Scientist: The target is the copper-sensing transcriptional repressor RicR from Mycobacterium tuberculosis: TAAHGYTQQKDNYAKRLRRVEGQVRGIARMIEEDKYCIDVLTQISAVTSALRSVALNLLDEHLSHCVTRAVAEGGPGADGKLAEASAAIARLVRS

The starting antibody Fv, numbered sequentially along each chain, is: VH: EVQLVQSGAEVKKPGESLKISCKGSGYTFTDSYIGWVRQMPGKGLEWMGMIDPDFGGTYYSEKFKVQVTISADKSISTAYLQWSSLKASDTAMYYCARDDINLGDAFPYWGQGTLVTVSS VL: DIVMTQTPLSLSVTPGQPASISCRSSQSITDSDGDNYLHWYLQKPGQSPQLLIYEASKRASGVPDRFSGSGSGTDFTLKISRVEAEDVGVYYCMQNWEPPITFGQGTKVEIK

Predicted complex (target, then binder):
Amino acid sequence: TAAHGYTQQKDNYAKRLRRVEGQVRGIARMIEEDKYCIDVLTQISAVTSALRSVALNLLDEHLSHCVTRAVAEGGPGADGKLAEASAAIARLVRS
Amino acid sequence: EVQLVQSGAEVKKPGESLKISCKGSGYTFTDSYIGWVRQMPGKGLEWMGMIDPDFGGTYYSEKFKVQVTISADKSISTAYLQWSSLKASDTAMYYCARDDINLGDAFPYWGQGTLVTVSS
Amino acid sequence: DIVMTQTPLSLSVTPGQPASISCRSSQSITDSDGDNYLHWYLQKPGQSPQLLIYEASKRASGVPDRFSGSGSGTDFTLKISRVEAEDVGVYYCMQNWEPPITFGQGTKVEIK
């Protein structure tokens, strides 16, 4: 049984972050080569979105894991409330 | 099974617009980036750019960034490559490919290719 | 942009004999953990490219063990221990250490 809400997916999240590392290296290269500022900002925006995707997946899995345990321990209605909270959090993070 | 199915071959004139498509199936579309690769007749492979279909972030090769637009519609699991004004030099085979984080972000799955011919 | 240079550009091989293709990058594409951002593809005549080797040395699913990859830093090699008729095509190395993703020029392998 996993010790934390995301432990079983740890390798997946590490691989997603490794992809982001490459994208950041690309941005650093663009700056070194004096690329047009707007092009750099566009790439920063893309990287930020990639990080947001990882953050949302991490948070969603953590919350799902915690709610599953809470329901197993006798928390009626916990799934409904957690789904509402997760949706609200996802909305805030994406805005 | 994972499949990428591209739209059919196109014969166009210079100055015309074009949007070609790449529909993914057999996997969760938003879990992988879609890249576009050009192969001019008798030439090698050139990466044009890629898209994160979850949030729409796009990455372009400098050579292509003002020549094409890459987009996706995740509601129908489809990525697009589009030109506003084709040139004869755009005559080529265009592939879409799906990356895989478990394979070092390499491209294990490719579409069948879309041949675009631009001539007067 | 990281330039990927393949040698040779063309290779004619007797069936059953080994083949070796070199790929050199203009800068290191190996990270501090030793992971290599170098991948090999084969494009058979009339077909889409197919992934052969990822991360320099790992075979993709369904790829025969006669294909092997090695190298690190800037120097990478693809080897085919015994070339078969089905191995004919153009081989490409690719780096994804940083965007833009770039391919080598390709090595055409033929049976003589």
């Amino acid at each position: 049984t996993a010790a934390h809400g995301y432990t079983q997916q740890k390798d997946n999240y590490a691989k997603r972050l490794r992809r982001v590392e490459g994208q950041v290296r690309g941005i650093a290269r663009m700056i070194e080569e004096d690329k047009y500022c707007i092009d750099v900002l566009t790439q920063i925006s893309a990287v930020t979105s990639a990080l947001r995707s990882v953050a949302l997946n991490l948070l969603d899995e953590h919350l799902s894991h915690c709610v599953t345990r809470a329901v197993a321990e006798g928390g009626p209605g916990a799934d409904g409330k957690l789904a509402e909270a997760s949706a609200a959090i996802a909305r805030l993070v994406r805005s | 099974e994972v499949q990428l199915v591209q739209s059919g071959a196109e014969v166009k004139k210079p100055g015309e617009s074009l949007k070609i498509s790449c529909k993914g199936s057999g996997y969760t579309f938003t879990d992988s980036y879609i890249g576009w690769v050009r192969q001019m007749p008798g030439k090698g492979l050139e990466w044009m750019g890629m898209i994160d279909p979850d949030f729409g972030g796009t990455y372009y090769s400098e050579k292509f960034k003002v020549q094409v637009t890459i987009s996706a519609d995740k509601s129908i699991s489809t990525a697009y490559l589009q030109w506003s004004s084709l040139k004869a030099s755009d005559t080529a085979m265009y592939y879409c490919a799906r990356d895989d984080i478990n394979l070092g972000d390499a491209f294990p799955y490719w579409g069948q290719g879309t041949l675009v011919t631009v001539s007067s | 942009d990281i330039v990927m240079t393949q040698t040779p550009l063309s290779l004619s091989v007797t069936p059953g004999q080994p083949a070796s293709i070199s790929c050199r990058s203009s800068q290191s594409i190996t990270d501090s953990d030793g992971d290599n951002y170098l991948h090999w593809y084969l494009q058979k005549p009339g077909q889409s490219p197919q992934l052969l080797i990822y991360e320099a040395s790992k075979r993709a699913s369904g790829v025969p063990d006669r294909f092997s990859g090695s190298g690190s830093g800037t120097d990478f090699t693809l080897k085919i221990s015994r070339v078969e008729a089905e191995d004919v095509g153009v081989y490409y190395c690719m780096q994804n250490w940083e965007p833009p993703i770039t391919f080598g020029q390709g090595t055409k392998v033929e049976i003589k």

Colleague: All the structures and binding effects we discuss are computed predictions, not measurements.

Scientist: The first mutant is VH Thr58Ile + VH Ile101Leu + VL Trp97Tyr. On RicR, the original residues respectively make a backbone hydrogen bond to Gln43, lie against Asn12 and Lys15, and hold Arg25. What happens?

Colleague: Predicted binding is essentially unchanged, so the starting design remains our template. VH Leu101 meets RicR Lys15, Arg16 and Arg19, and VL Tyr97 preserves the Arg25 contacts, but the Gln43 bond goes. Gains and losses may cancel.

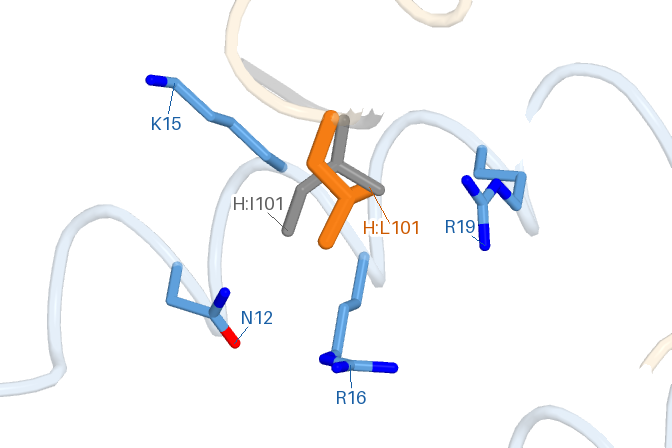
VH Ile101Leu, with the old side chain gray, the new one orange, and RicR Asn12, Lys15, Arg16 and Arg19 blue. The close-ups each come from a single predicted structure, whose polar contacts are dashed; the text follows the consensus of the predictions, so the two can differ.

Scientist: What about VH Asp52Asn + Phe55Tyr + Thr58Ile + Leu103Tyr? The phenylalanine covers RicR Ser49, Arg52, Ser53 and Leu56, the aspartate grazes Ala50, and the leucine has no lasting contact.

Colleague: This ranks lower. VH Tyr55 rests on RicR Ser49, Ala50 and Ser53, but hydrogen bonds to Gln43 and Lys15 disappear, which may outweigh new ones to Ser53 and Asn57.

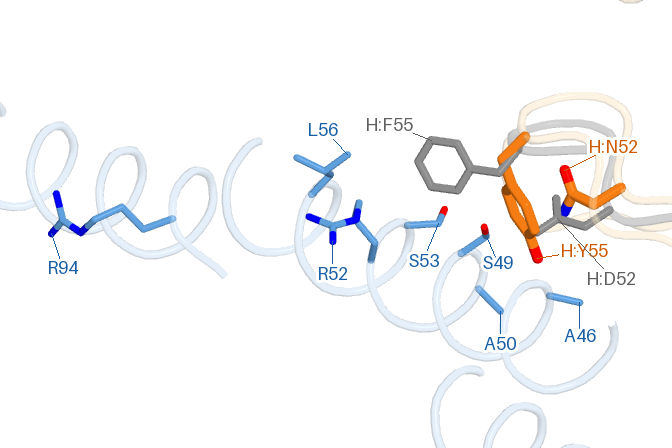
VH Phe55Tyr + Asp52Asn with RicR Ser49, Ala50, Arg52, Ser53 and Leu56.

Scientist: And VH Thr30Asp + VH Phe55Asp + VL Asp31Ser + VL Asp33Lys? Only the phenylalanine has steady target contacts beforehand.

Colleague: Predicted affinity is lower. VH Asp55 hydrogen-bonds to RicR Ser49 but leaves the rest of that helical patch uncovered. Losing the broad ring is a plausible cause, though the other edits may contribute.

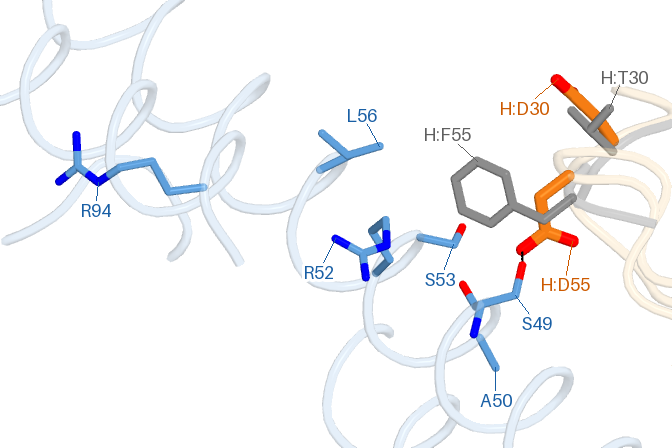
VH Phe55Asp + Thr30Asp with RicR Ser49, Arg52, Ser53 and Leu56.

Scientist: Next is VH Asp52Tyr + VH Phe55His + VH Tyr59His + VL Pro99Phe. VH Tyr59 hydrogen-bonds to RicR Gln23 and leans on Ala46, while the proline also sits against Gln23.

Colleague: It is expected to be a far weaker binder. No reliable binding pose emerges, so contacts cannot explain it. Disturbing both neighbours of RicR Gln23 is one possibility.

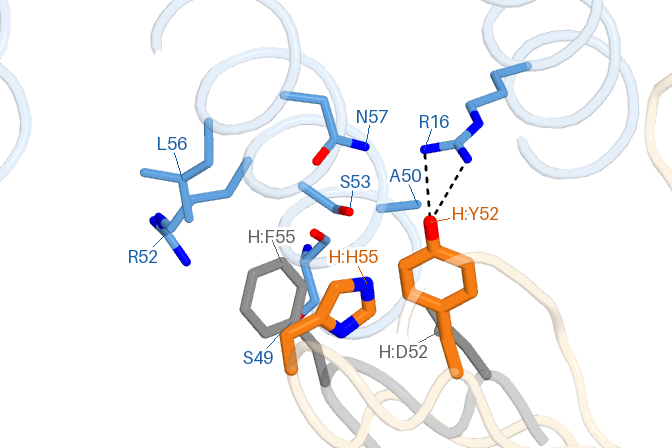
VH Phe55His + Asp52Tyr with RicR Ser49, Ala50, Arg52 and Ser53.

Scientist: How does VH Gly57Asp + VL Gln27Asp + VL Tyr37Trp + VL Trp97Glu fare? The old residues respectively brush RicR Ala46, hydrogen-bond to Arg29, and lie against Arg18 and Arg25.

Colleague: Predicted binding is reduced. VL Asp27 forms a salt bridge with RicR Arg29, and VL Glu97 with Arg18 and Arg25. However, the pose shifts, and VH loses a salt bridge to RicR Arg16 and a hydrogen bond to Gln23. The new charge pairs apparently fail to compensate.

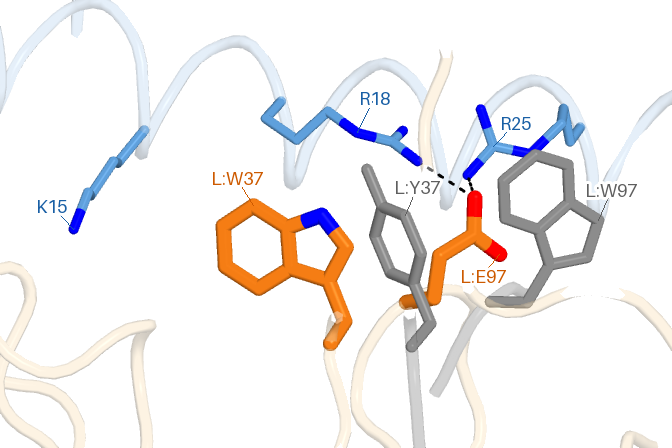
VL Trp97Glu + Tyr37Trp with RicR Lys15, Arg18 and Arg25.

Scientist: What does VH Phe55Tyr do alone, where the ring spans RicR Ser49, Arg52, Ser53 and Leu56?

Colleague: It ranks about level with the template. Tyrosine still covers RicR Ser49, Ser53 and Leu56, suggesting that either ring suits this patch and the hydroxyl adds little.

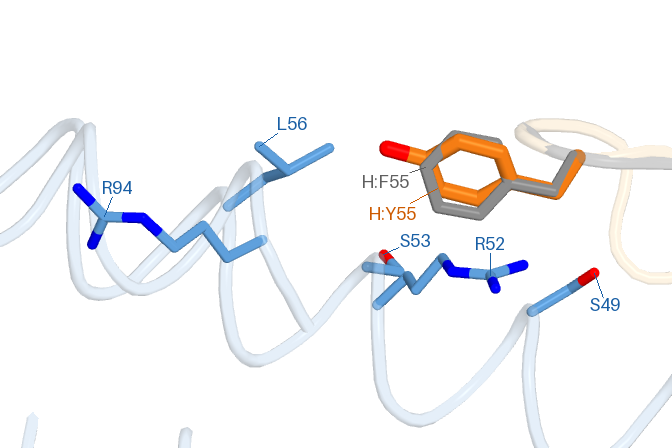
VH Phe55Tyr with RicR Ser49, Arg52, Ser53 and Leu56.

Scientist: Consider VH Tyr59His + VL Tyr37Trp + VL Trp97Asp + VL Pro99His. The residues being replaced contact RicR Arg18, Gln23, Arg25 and Ala46.

Colleague: Predicted affinity is far lower, with no trustworthy pose to inspect. Again a large drop accompanies replacing VH Tyr59 and VL Pro99 together, which casts suspicion on that pair without isolating either.

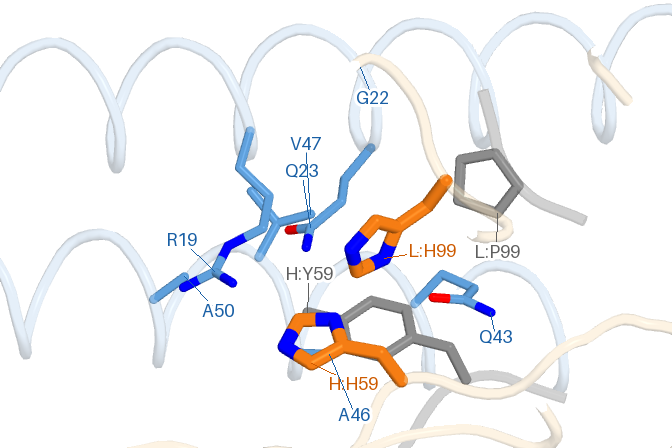
VH Tyr59His + VL Pro99His with RicR Gly22, Gln23, Gln43 and Ala46.

Scientist: VL Tyr37Asp swaps the ring lying against RicR Arg18 for an acid. What follows?

Colleague: Predicted binding stays about the same. VL Asp37 only skims RicR Arg25, while VL Asp33 picks up a salt bridge with Arg18, perhaps making up for the lost ring.

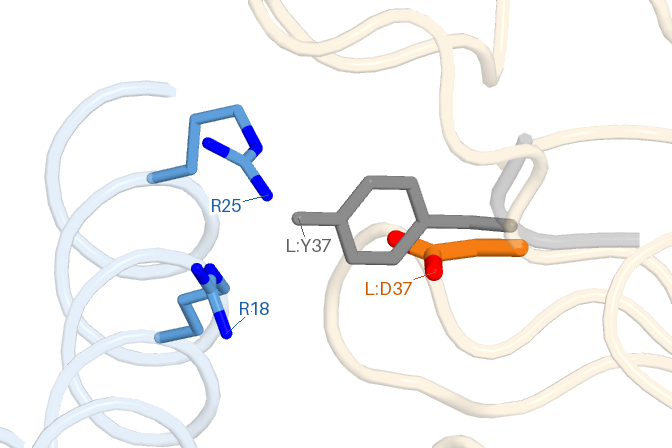
VL Tyr37Asp with RicR Arg18 and Arg25.

Scientist: And VH Asn102Lys, where the CDR-H3 asparagine hydrogen-bonds to RicR Lys15?

Colleague: That is expected to be a weaker binder. The hydrogen bond vanishes and the two lysines hardly meet. A charged lysine side chain cannot accept that bond, and the like charges probably repel.

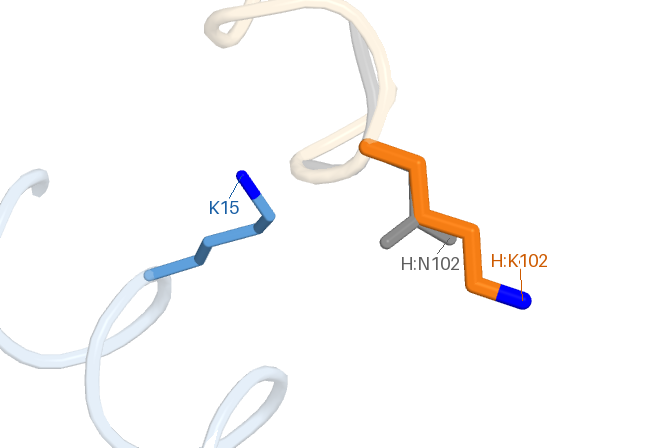
VH Asn102Lys with RicR Lys15.

Scientist: Now take VH Phe55Ser + VH Asn102Asp + VH Asp105Tyr + VL Glu98Asn. VH Asp105 forms a salt bridge with RicR Arg19, and VL Glu98 with Arg29.

Colleague: It probably ranks lower, though that is uncertain. VH Asp102 pairs with RicR Lys15, and VH Tyr105 bonds to the target backbone at Lys15 and Arg16. Losing both original salt bridges and the VH Phe55 ring may cost more than these contacts supply.

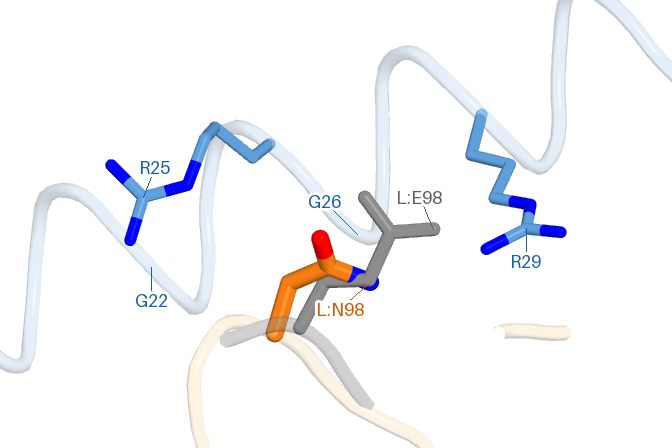
VL Glu98Asn with RicR Gly22, Arg25, Gly26 and Arg29.

Scientist: What about VL Glu98Asn by itself? Besides pairing with RicR Arg29, the glutamate rests against Arg25.

Colleague: Predicted affinity is lower. The asparagine hydrogen-bonds to RicR Arg25, but the salt bridge is gone, as are VH hydrogen bonds to Gln23 and Gln43. The negative charge likely helps seat the whole Fv.

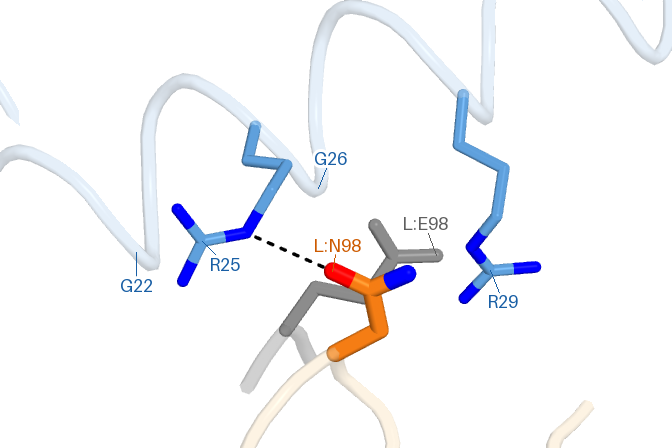
VL Glu98Asn alone, with RicR Gly22, Arg25, Gly26 and Arg29.

Scientist: Then VH Met50Gln + Thr58Leu + Ile101Gln? The methionine has no stable partner, the threonine's backbone bonds to RicR Gln43, and the isoleucine touches Asn12 and Lys15.

Colleague: The ranking hardly moves. VH Leu58 keeps the backbone bond, while VH Gln101 lies along RicR Lys15 and hydrogen-bonds to Asn12. Both seem able to stand in for their predecessors.

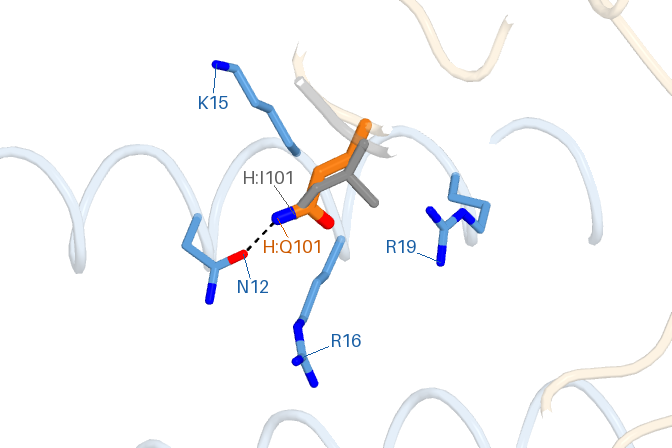
VH Ile101Gln with RicR Asn12, Lys15, Arg16 and Arg19.

Scientist: VH Tyr59Gln replaces the ring that contacts RicR Gln23 and Ala46. How does it compare?

Colleague: Predicted binding is about unchanged, although the glutamine makes only glancing contact with RicR Gln23 and Gln43. So the tyrosine appears dispensable on its own, and its loss alone is unlikely to explain the earlier large drops.

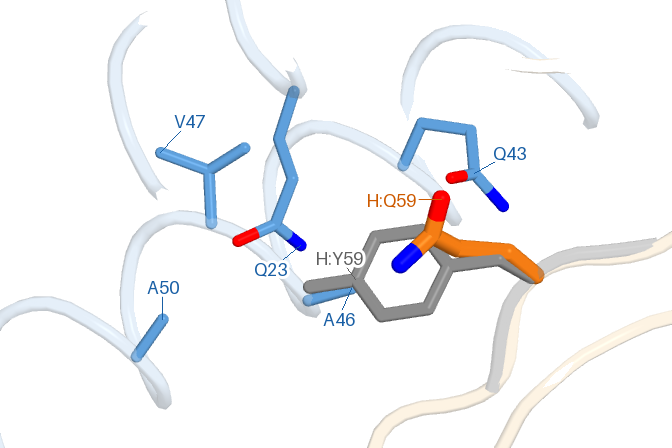
VH Tyr59Gln with RicR Gln23, Gln43 and Ala46.

Scientist: What of VL Ile101Tyr, in CDR-L3? This isoleucine has no persistent contact with RicR.

Colleague: Predicted affinity is higher, and this mutant becomes the template. The tyrosine has no persistent target contact either, so the contacts do not explain the gain. It might support the loop or the pairing of VH with VL.

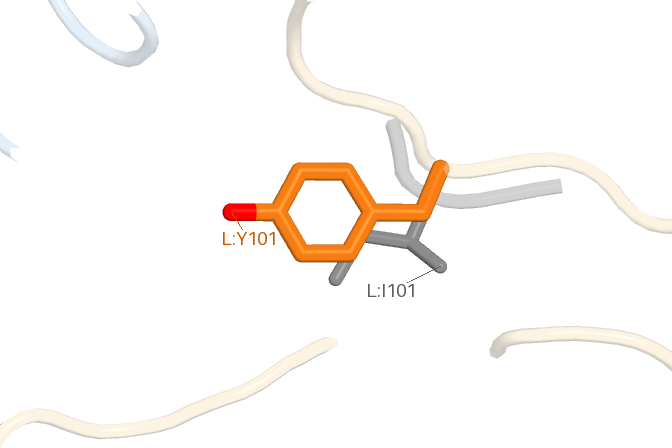
VL Ile101Tyr, with no RicR residue near enough to draw.

Scientist: On that template, what does VH Ile101Glu do? Here the isoleucine lies against RicR Lys15.

Colleague: It ranks lower and is not kept. The glutamate touches RicR Lys15 without forming a salt bridge. Since leucine and glutamine are tolerated in combinations, the likely cost is shielding a charge from water without pairing it.

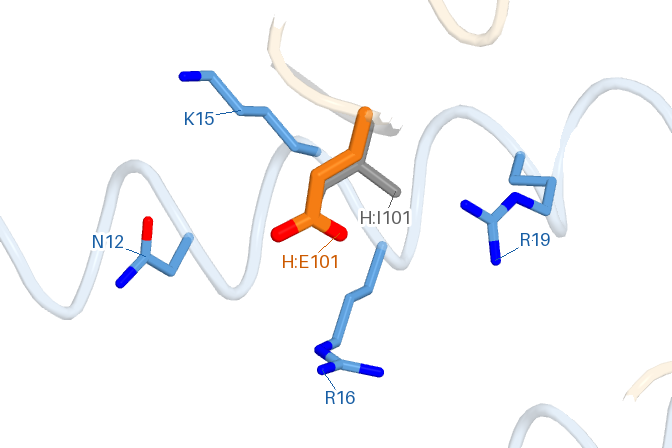
VH Ile101Glu with RicR Asn12, Lys15, Arg16 and Arg19.

Scientist: How about VH Asp52Asn + Pro53Leu + Phe55Tyr? In this template the aspartate grazes RicR Ala50, the proline has no regular partner, and the phenylalanine covers Ser49 and Ser53.

Colleague: Predicted binding is slightly improved, and all three edits join the template. VH Tyr55 also covers RicR Ala50, VH Asn52 just reaches Arg19, and VH Asp31 gains a salt bridge and backbone hydrogen bond to that arginine. These may help, but no single edit can take the credit.

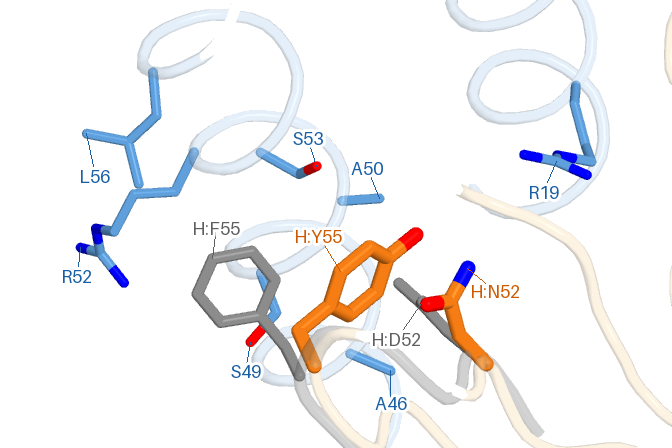
VH Phe55Tyr + Asp52Asn with RicR Arg19, Ser49, Ala50 and Ser53.

Scientist: VH Phe29 now rests on RicR Asn12. What happens with VH Phe29Thr?

Colleague: Predicted affinity is much the same, so the template stands. The threonine loses that contact, and salt bridges rearrange elsewhere. The ring seems to contribute little here.

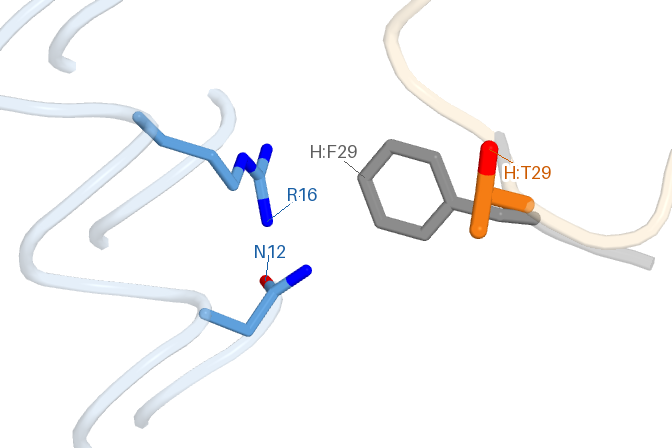
VH Phe29Thr with RicR Asn12 and Arg16.

Scientist: And VH Asp105Tyr alone, replacing an acid paired with RicR Arg19?

Colleague: It ranks about equal, and the template keeps aspartate. The tyrosine spreads across RicR Lys15, Arg16 and Arg19. Packing against these long side chains may offset the missing salt bridge.

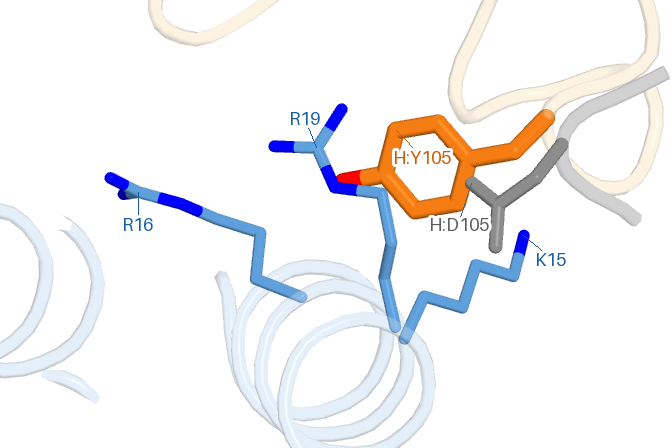
VH Asp105Tyr with RicR Lys15, Arg16 and Arg19.

Scientist: What about VH Phe29Ser + VH Gly57Ala + VH Asn102Asp + VL Ile29Leu? The VH residues respectively touch RicR Asn12, brush Ala46 and hydrogen-bond to Lys15. The VL isoleucine has no firm contact.

Colleague: This is expected to be a slightly stronger binder and becomes the template. VH Ala57 sets its methyl against RicR Ala46, and VH Asp102 forms a salt bridge with Lys15. Neither new residue at position 29 engages the target. The charge pairing fits the drop with VH Asn102Lys, but its benefit is not isolated.

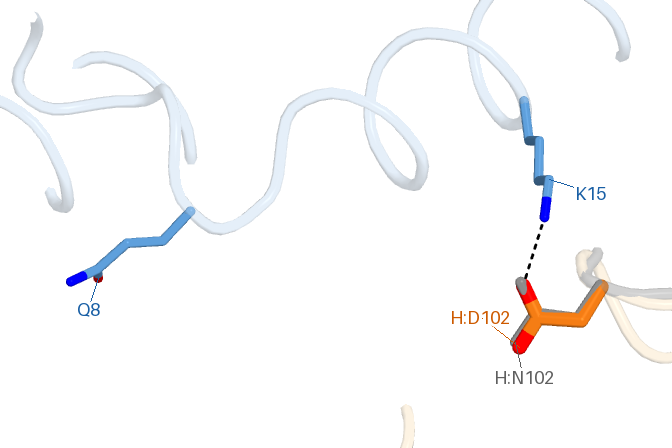
VH Asn102Asp with RicR Gln8 and Lys15.

Scientist: Which design is best overall?

Colleague: This latest template, carrying VH Phe29Ser + Asp52Asn + Pro53Leu + Phe55Tyr + Gly57Ala + Asn102Asp and VL Ile29Leu + Ile101Tyr. It ranks far higher than the start, and its interface is predicted with moderate confidence.

Its sequence is: VH: EVQLVQSGAEVKKPGESLKISCKGSGYTSTDSYIGWVRQMPGKGLEWMGMINLDYGATYYSEKFKVQVTISADKSISTAYLQWSSLKASDTAMYYCARDDIDLGDAFPYWGQGTLVTVSS VL: DIVMTQTPLSLSVTPGQPASISCRSSQSLTDSDGDNYLHWYLQKPGQSPQLLIYEASKRASGVPDRFSGSGSGTDFTLKISRVEAEDVGVYYCMQNWEPPYTFGQGTKVEIK

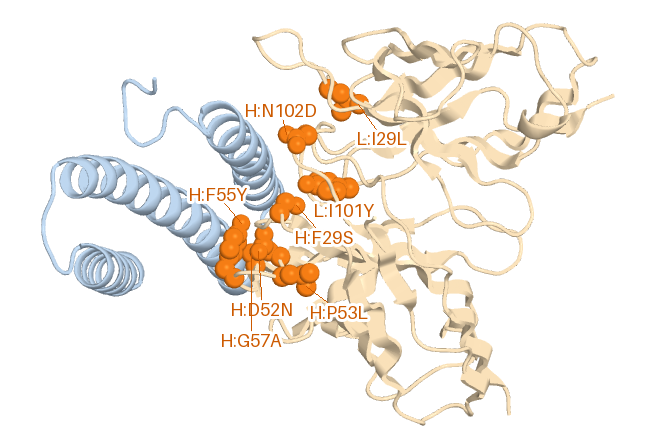
The final complex, with RicR pale blue, the Fv pale orange, and side chains that differ from the start as orange spheres.

Scientist: So what does RicR want from a binder?

Colleague: The predictions favor well-placed acids facing its basic helical surface. VH Asp31, Asp99 and Asp105 surround RicR Arg19, although tyrosine can replace the last. VH Asp102 meets RicR Lys15, VL Glu55 meets Arg18, and VL Glu98 meets Arg29. With the charges reversed, VH Lys65 pairs with RicR Asp39.

They also favor uncharged packing: phenylalanine or tyrosine at VH 55 over RicR Ser49 and Ser53, a small residue at VH 57 beside Ala46, a neutral side chain at VH 101 along Lys15, and an aromatic at VL 97 against Arg25. Several of those preferences rest on combined edits. The clearest isolated gain is tyrosine at VL 101, outside the direct contacts.

They argue against lysine at VH 102, glutamate at VH 101, removing the charge at VL 98 and, more tentatively, replacing VH Tyr59 and VL Pro99 together around RicR Gln23. Extra salt bridges need not raise predicted affinity when the pose shifts and existing contacts are lost.